Interviewer: A lone tryptophan sits in the binding site of our target, the flagellar secretion chaperone FliS from Bacillota.

The target sequence is: MFKENNPYKRYRQTQVETAGPLELIIMLYDGAIRFCNQAKLAIEEKNLNQANQMLQRAQDIIDELNINLNMEAGEIAVNLRSLYQFISTKLVEANIKKDLTLLNQMIALLTDLRSSWVELQSSQKQVASVGE

The starting 83-residue minibinder is: MSEEVRRQLRERAGDPEAAEIIYNVEAIYENALRGKKPVRSPLRRAFYEKLLKTDDPEERVEIYRQMIVNGLASPEELEAELQ

Computed backbone of the complex, before any changes:
Amino acid sequence: MFKENNPYKRYRQTQVETAGPLELIIMLYDGAIRFCNQAKLAIEEKNLNQANQMLQRAQDIIDELNINLNMEAGEIAVNLRSLYQFISTKLVEANIKKDLTLLNQMIALLTDLRSSWVELQSSQKQVASVGE
Amino acid sequence: MSEEVRRQLRERAGDPEAAEIIYNVEAIYENALRGKKPVRSPLRRAFYEKLLKTDDPEERVEIYRQMIVNGLASPEELEAELQ
């Protein structure tokens, strides 16, 4: 009984359980971008243990997106996998070199990809509203 | 490449199941609900760091084979590396 149910952890689990599929994907992008930004701040503050931890967490999210791609979806899945592999490789390089320019480039790429999913989400909400 | 993804997602604007088609969403939900991740991301990072240090095709193939054994890559990824 010492394993306490954390009410905040239970709240987060409920939030995920009620998220639509697009919302879940966007949440993963948000997490990866947040960890990359935290790594950027840590590098600037010369807190290299924190920078390493934050980039590993960002890479965990990129790996989750990559490993769960359905390659039967065709060219879109191939393109996304190529982008995730590219980002993962570059985040490793940025971490080894503490290269803020490269890290900023990857944050920009992730942000651009996220905006594409948000655009899709917005267009689908628009269609559902009209269809009623 | 990201512009092409944006175009392809726009083509799916009329498909309410686009995310479910592109991803195994159930697996992502399951991982998030359990709060557990495989302890593979540090190992994957170690493999990618090795890949950065070598251009020798034989060494790169062996690194990918080890990734496959550990569930971190697929045979298709190895085939792409051989090209």
């Amino acid at each position: 009984m010492f394993k306490e149910n954390n009410p905040y952890k239970r709240y987060r689990q409920t939030q995920v359980e009620t998220a639509g599929p697009l919302e879940l994907i966007i949440m993963l992008y948000d997490g990866a971008i947040r960890f990359c930004n935290q790594a950027k701040l840590a590098i600037e503050e010369k807190n290299l243990n924190q920078a390493n931890q934050m980039l590993q967490r960002a890479q965990d999210i990129i790996d989750e997106l990559n490993i769960n791609l359905n390659m039967e979806a065709g060219e879109i899945a191939v393109n996304l996998r190529s982008l995730y592999q590219f980002i993962s490789t570059k985040l490793v390089e940025a971490n080894i070199k503490k290269d803020l320019t490269l890290l900023n480039q990857m944050i920009a790429l992730l942000t651009d990809l996220r905006s594409s999913w948000v655009e899709l989400q917005s267009s689908q909400k628009q269609v559902a509203s009209v269809g009623e | 490449m990201s512009e092409e993804v944006r175009r392809q997602l726009r083509e799916r604007a009329g498909d309410p199941e686009a995310a479910e088609i592109i991803y195994n969403v159930e697996a992502i939900y399951e991982n998030a609900l359990r709060g557990k991740k495989p302890v593979r991301s540090p190992l994957r990072r170690a493999f990618y760091e090795k890949l950065l240090k070598t251009d020798d095709p034989e060494e790169r193939v062996e690194i990918y084979r080890q990734m496959i054994v550990n569930g971190l890559a697929s045979p298709e990824e190895l085939e792409a590396e051989l090209q």

Designer: Every structure here, and every verdict on whether binding rises, falls or holds, is computed rather than measured. Each candidate is built from and compared with the reference, the best design so far. Substitutions are always in the binder, and the partners they touch are the target's.

Interviewer: Binder A13 grazes target L120, S123 and Q124. Which way does A13R shift affinity?

Designer: Downward, by prediction. The arginine rests against S123, but binder S2 and R6 lose polar links to target D112, S115 and E119, suggesting that it unsettles the first helix.

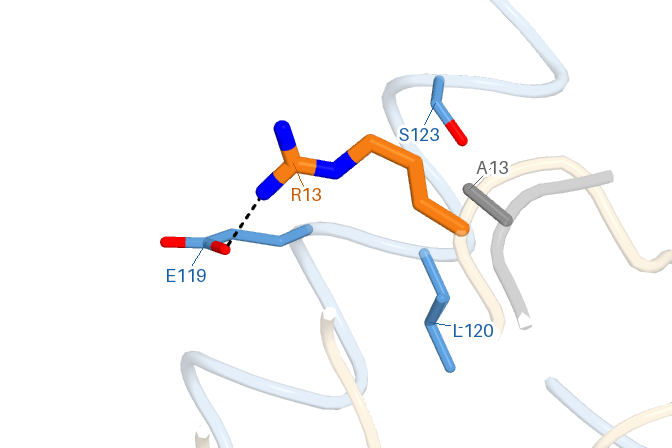
A13R near target E119, L120 and S123, with the old side chain gray, the new one orange and target residues blue. Only one of the repeated predictions is pictured each time, with dashes for its possible hydrogen bonds; the description keeps to bonds found in a majority of the models.

Interviewer: Binder Y48 leans on target V92. Would Y48Q hurt the grip?

Designer: No, the predicted grip improves greatly, and this becomes the reference. Glutamine keeps V92, meets Q56 and hydrogen-bonds to Q59 and N95. Its slim amide probably suits this amide-rich patch better than a ring does.

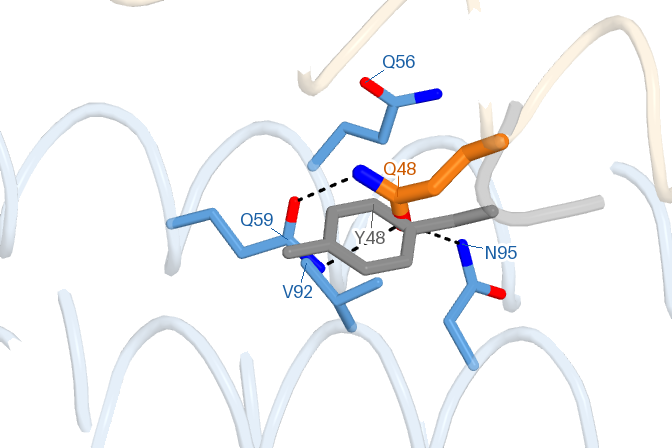
Y48Q with target Q56, Q59, V92 and N95, the old binder laid onto the new pose.

Interviewer: Do V5I, R6K, Y23F and Q48F together reduce affinity? Binder V5 touches a patch including target L113, R6 bonds to D112, S115, S116 and E119, Y23 to Y84, and Q48 to Q59 and N95.

Designer: Yes, computed affinity falls sharply. Isoleucine loses L113, lysine keeps only D112, and neither phenylalanine can make the old hydrogen bonds. Those losses probably add up, though no single substitution can be blamed.

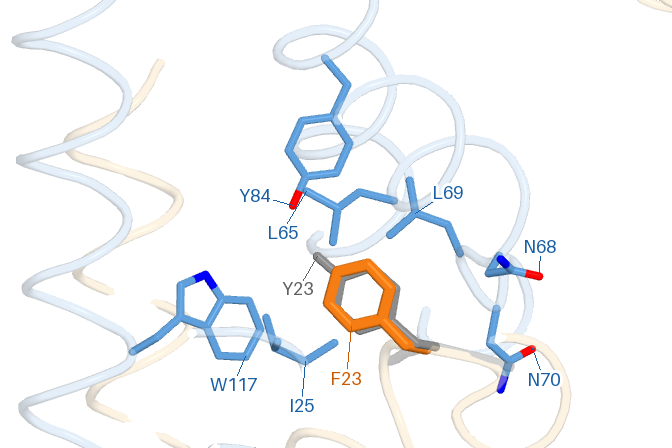
Y23F among target I25, L65, L69, Y84 and W117.

Interviewer: Binder R60 only brushes target I96. What happens to binding with R60L?

Designer: It is predicted to decrease greatly. Leucine finds no stable partner, and binder R6 and Y29 each lose a hydrogen bond, but the contacts hardly explain so large a drop.

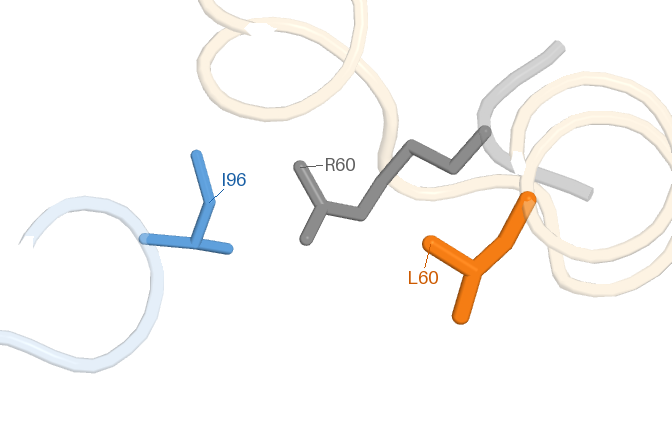
R60L near target I96.

Interviewer: What would you expect from Q8L, A32Y and E77L? Binder Q8 touches target I76 and N79, A32 grazes V16, and E77 sits against E93.

Designer: Probably stronger binding, and all three carry forward. Binder L8 lies on target E75 and I76, Y32 on V16 and L28, and L77 on E93, I96 and K97. Added packing and relief of repulsion between glutamates may both contribute.

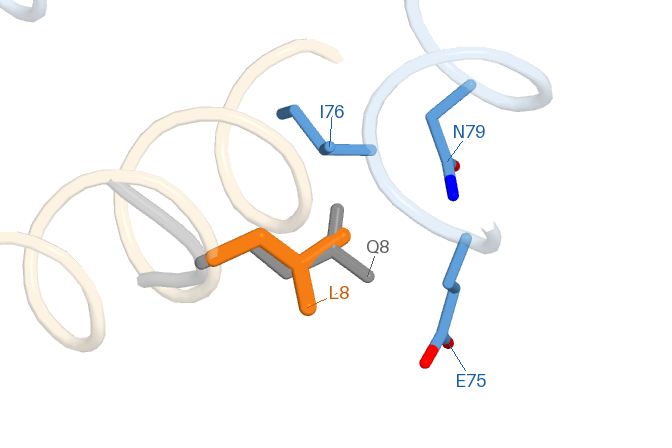
Q8L beside target E75, I76 and N79.

Interviewer: Gain, loss or no change from A13Y, R40F and E49L? Binder A13 lies near target S123, R40 pairs with E64 and touches I67, and E49 bonds to N52 and Q56.

Designer: A large predicted loss. The binder cannot be placed reliably, so its new contacts are unknown. Removing two polar anchors is one possible cause.

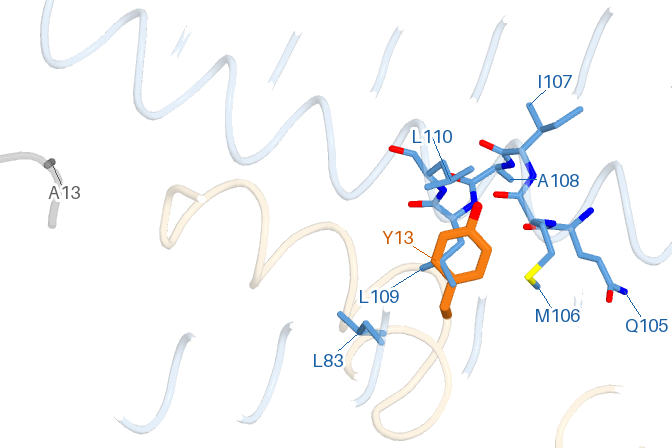
A13Y with target L83, M106 and L109, the variant laid onto the earlier design's pose.

Interviewer: Predict the direction for M1F, P16V, K37P and R40E. Binder M1 rests on target L83 and F86, P16 skims Q124, K37 skims I61, and R40 pairs with E64.

Designer: Downward; modelled affinity drops steeply. The first three replacements make little contact, while binder E40 lands near target D60. Putting an acid against this acidic surface plausibly contributes.

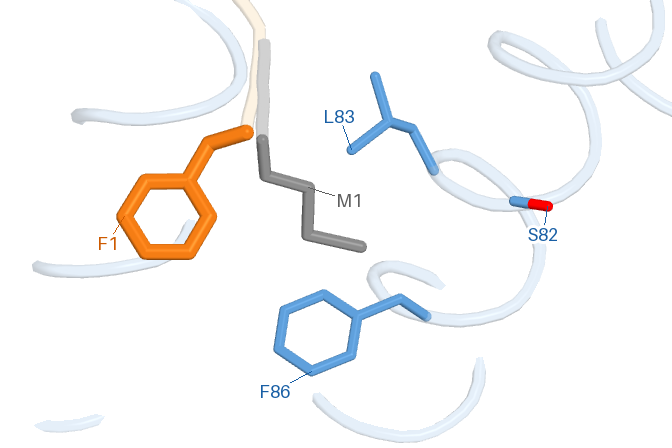
M1F near target S82, L83 and F86.

Interviewer: Would V5Y, D15Y and R44Q hurt the grip? Binder V5 nestles among target I76, L80, L83 and L113, D15's backbone bonds to Q124, and R44 forms salt bridges with D60 and D63.

Designer: Yes, predicted binding weakens badly. Neither tyrosine holds a contact, and glutamine loses the salt bridges. A ring may be too large at position 5, but that effect isn't isolated.

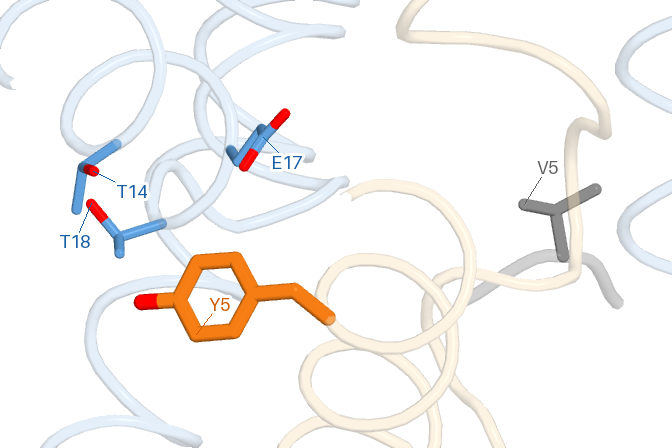
V5Y with target T14, E17 and T18, the old binder laid onto the new pose.

Interviewer: Binder L72 scarcely reaches target T89 and V92. Does L72F reduce affinity?

Designer: No, computed affinity seems steady, and the reference stays. Phenylalanine touches the same pair just as lightly, so its bulk apparently adds little.

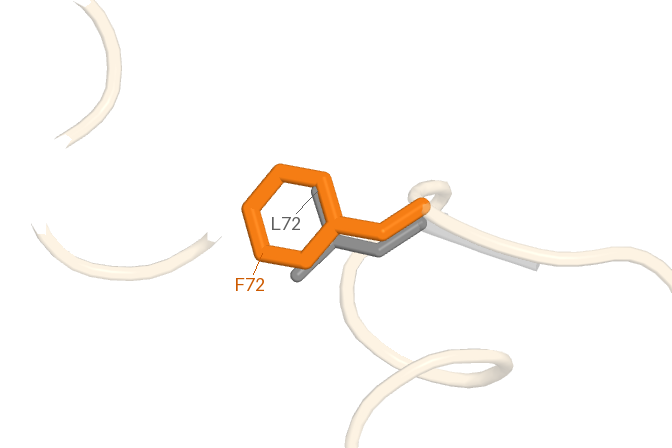
L72F, with no target residue close enough to draw.

Interviewer: Binder R12 hydrogen-bonds to the backbone of target A73. What happens with R12Y?

Designer: Predicted binding stays about level, so it isn't adopted. Tyrosine trades that bond for packing against I76 and L120, perhaps an even exchange.

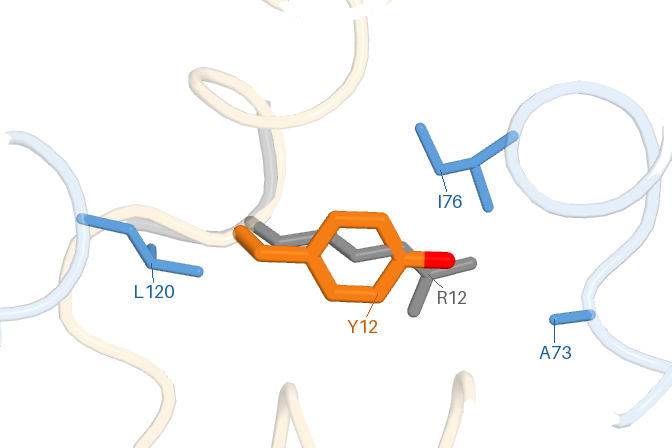
R12Y beside target A73, I76 and L120.

Interviewer: What do you expect from combining R12Y and L72F with K37P and Y64F? The first two start as before, while binder K37 skims target I61 and Y64 rests on I96.

Designer: Stronger binding is expected, and this becomes the reference. Binder Y12 meets target I76, F64 keeps I96, and P38, beside the new proline, settles onto D63 and E64. R12Y and L72F are each neutral alone, so the gain may come from the other two or from the combination.

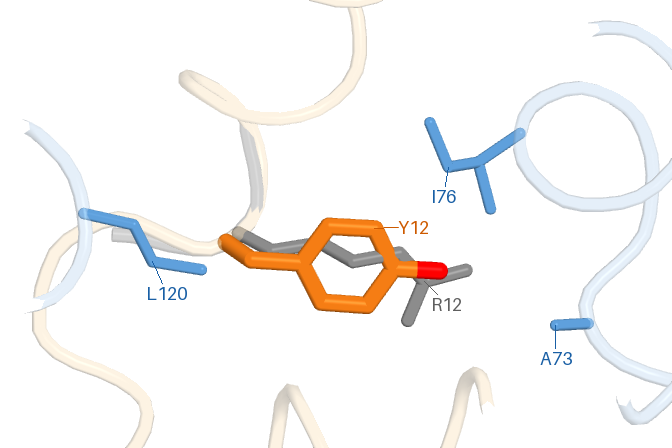
R12Y with target A73, I76 and L120.

Interviewer: Gain, loss or no change from Y12L, Y23F, Y29F and Q48Y? Binder Y12 touches target I76, Y23 bonds to Y84, Y29 to A19's backbone, and Q48 to Q56, Q59 and N95.

Designer: A predicted loss. Leucine leaves I76 and all those hydrogen bonds disappear, although binder Y48 gains one to target K98. The lost hydroxyls and amide may matter.

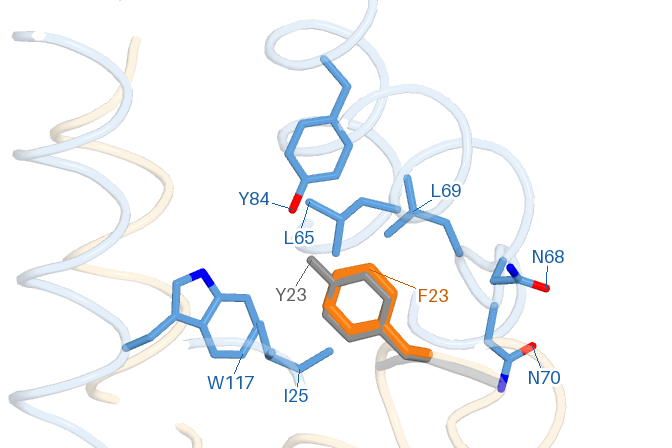
Y23F surrounded by target I25, L65, L69, Y84 and W117.

Interviewer: Which way do A19L, L51Y and A80V move affinity? Binder A19 sits on target P21 and L22, L51 on I96, and A80 brushes K97.

Designer: Far downward, in the prediction. Leucine additionally reaches target I25 and W117, while the others keep their partners. Crowding is possible, but the contacts don't explain the drop.

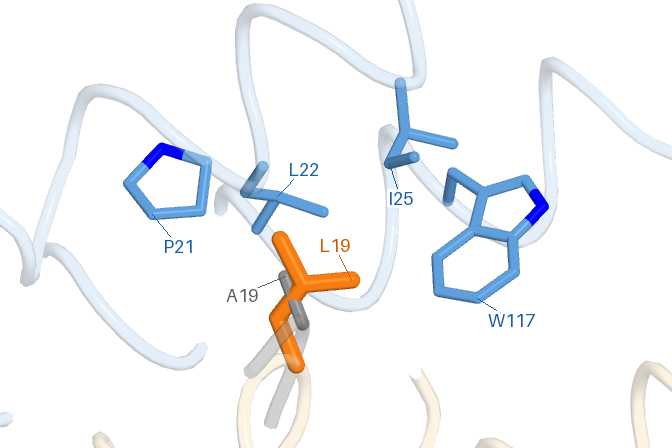
A19L among target P21, L22, I25 and W117.

Interviewer: Would L8M, I22Y, L33A and R34K loosen the grip? Binder L8 touches target E75, I76 and N79; I22 touches I76 and W117; L33 covers Q13, V16 and E17; R34 grazes F2 and K9.

Designer: Yes, modelled binding is much weaker. Tyrosine adds target A73, but methionine loses N79, alanine keeps only V16, and lysine has no lasting partner. Thinner packing may be part of the cause.

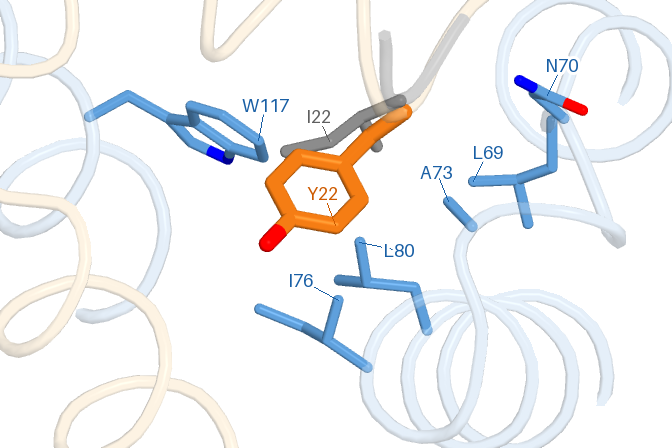
I22Y near target N70, A73, I76 and W117.

Interviewer: Do E4Q, L9V, P38H and R44Q reduce affinity? Binder E4 lies near target E75, L9 on I76, S116 and W117, and P38 on D63 and E64, while R44 bonds to Q56, Q59, D60 and D63.

Designer: Yes, computed affinity decreases greatly. Binder Q4 bonds to target E75, V9 swaps I76 for L120, and H38 moves to D60, but Q44 loses the whole polar network. Both candidates carrying R44Q fare badly, which implicates it without proof.

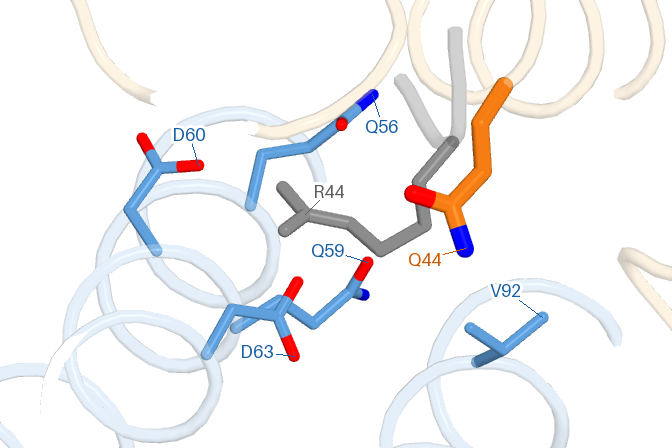
R44Q facing target Q56, Q59, D60, D63 and V92.

Interviewer: Binder P37 just reaches target D60. What happens to binding with P37A?

Designer: It is predicted to stay put, and the reference keeps proline. Alanine makes the same faint contact, so the proline ring itself seems dispensable.

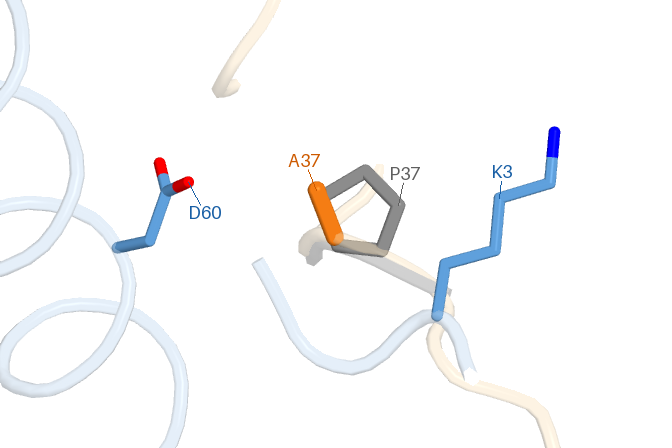
P37A near target K3 and D60.

Interviewer: Binder G35 lightly touches target F2. What would you expect G35Y to do?

Designer: Weaken binding, according to the prediction. Tyrosine finds no steady partner, and binder P38 leaves target D63 and E64. The loop may depend on glycine's backbone freedom.

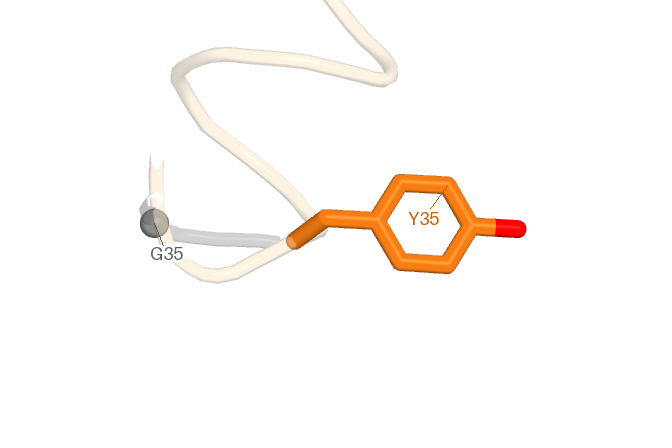
G35Y, the old binder laid onto the new pose, with no target residue close enough to draw.

Interviewer: Binder A13 now grazes target L120 and S123. Gain, loss or no change from A13G?

Designer: Essentially no predicted change, so alanine stays. Glycine merely brushes target V127, suggesting the methyl group contributes little.

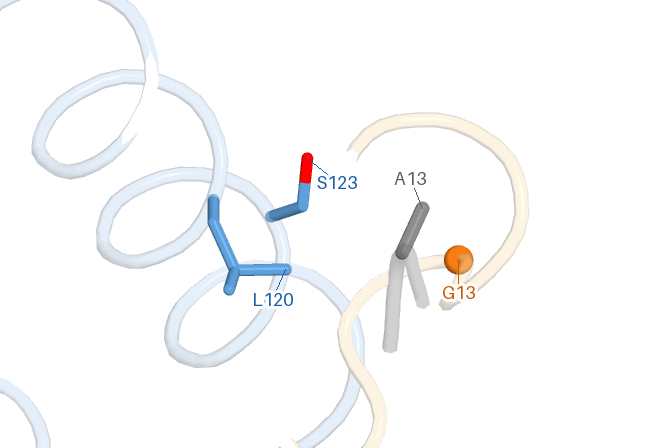
A13G beside target L120 and S123.

Interviewer: Predict the shift from Y29Q, R45K and Q48R. Binder Y29 touches target V16, A19 and L24, R45 touches Q56 and pairs with D60, and Q48 bonds to Q56, Q59 and N95.

Designer: Downward; expected affinity drops sharply. Glutamine keeps L24 and bonds to V16's backbone, but binder K45 and R48 hold nothing steadily, probably loosening the fourth helix's attachment.

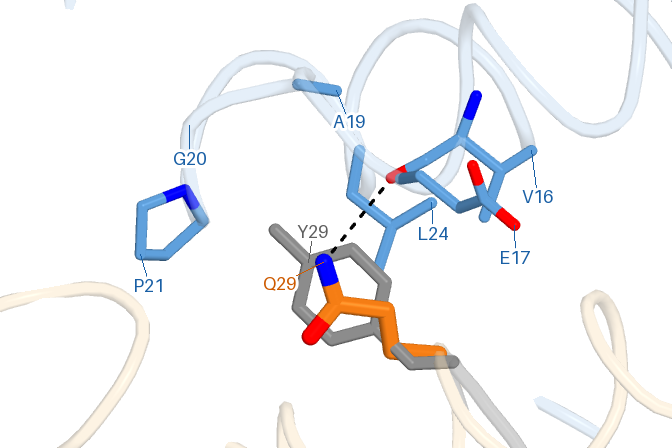
Y29Q near target V16, E17, A19 and L24.

Interviewer: Which design is best overall?

Designer: The one carrying Q8L, R12Y, A32Y, K37P, Y48Q, Y64F, L72F and E77L. It is predicted to bind far better than the start, with a confidently modelled interface.

Its sequence is: MSEEVRRLLREYAGDPEAAEIIYNVEAIYENYLRGKPPVRSPLRRAFQEKLLKTDDPEERVEIFRQMIVNGFASPELLEAELQ

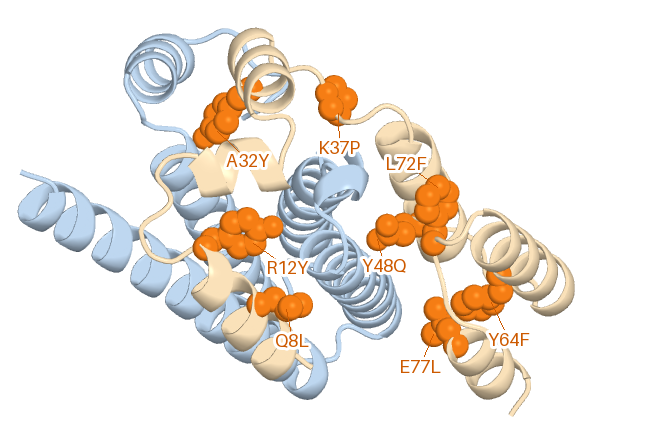
The final complex, with the target pale blue, the binder pale orange and side chains that differ from the start as orange spheres.

Interviewer: What does this target want from a binder?

Designer: The predictions most clearly favor glutamine at binder position 48, facing target Q56, Q59 and N95. Nearby, they favor arginines at 44 and 45 against the target's acidic D60 and D63 patch. In the first helix, they favor a compact hydrophobic residue at 5 and arginine at 6, spanning target D112 to E119.

Binder L9, I22 and Y23 give target W117 a hydrophobic cover, the tyrosines at 23 and 29 add hydrogen bonds, and L33 covers target V16. Apart from Y48Q, these preferences rest on contacts and grouped substitutions.

Single substitutions argue against arginine at 13, tyrosine at 35 and leucine at 60. The combinations suggest avoiding acids opposite the acidic patch, and avoiding trades of hydrogen-bonding side chains for hydrophobic bulk where they anchor a polar network.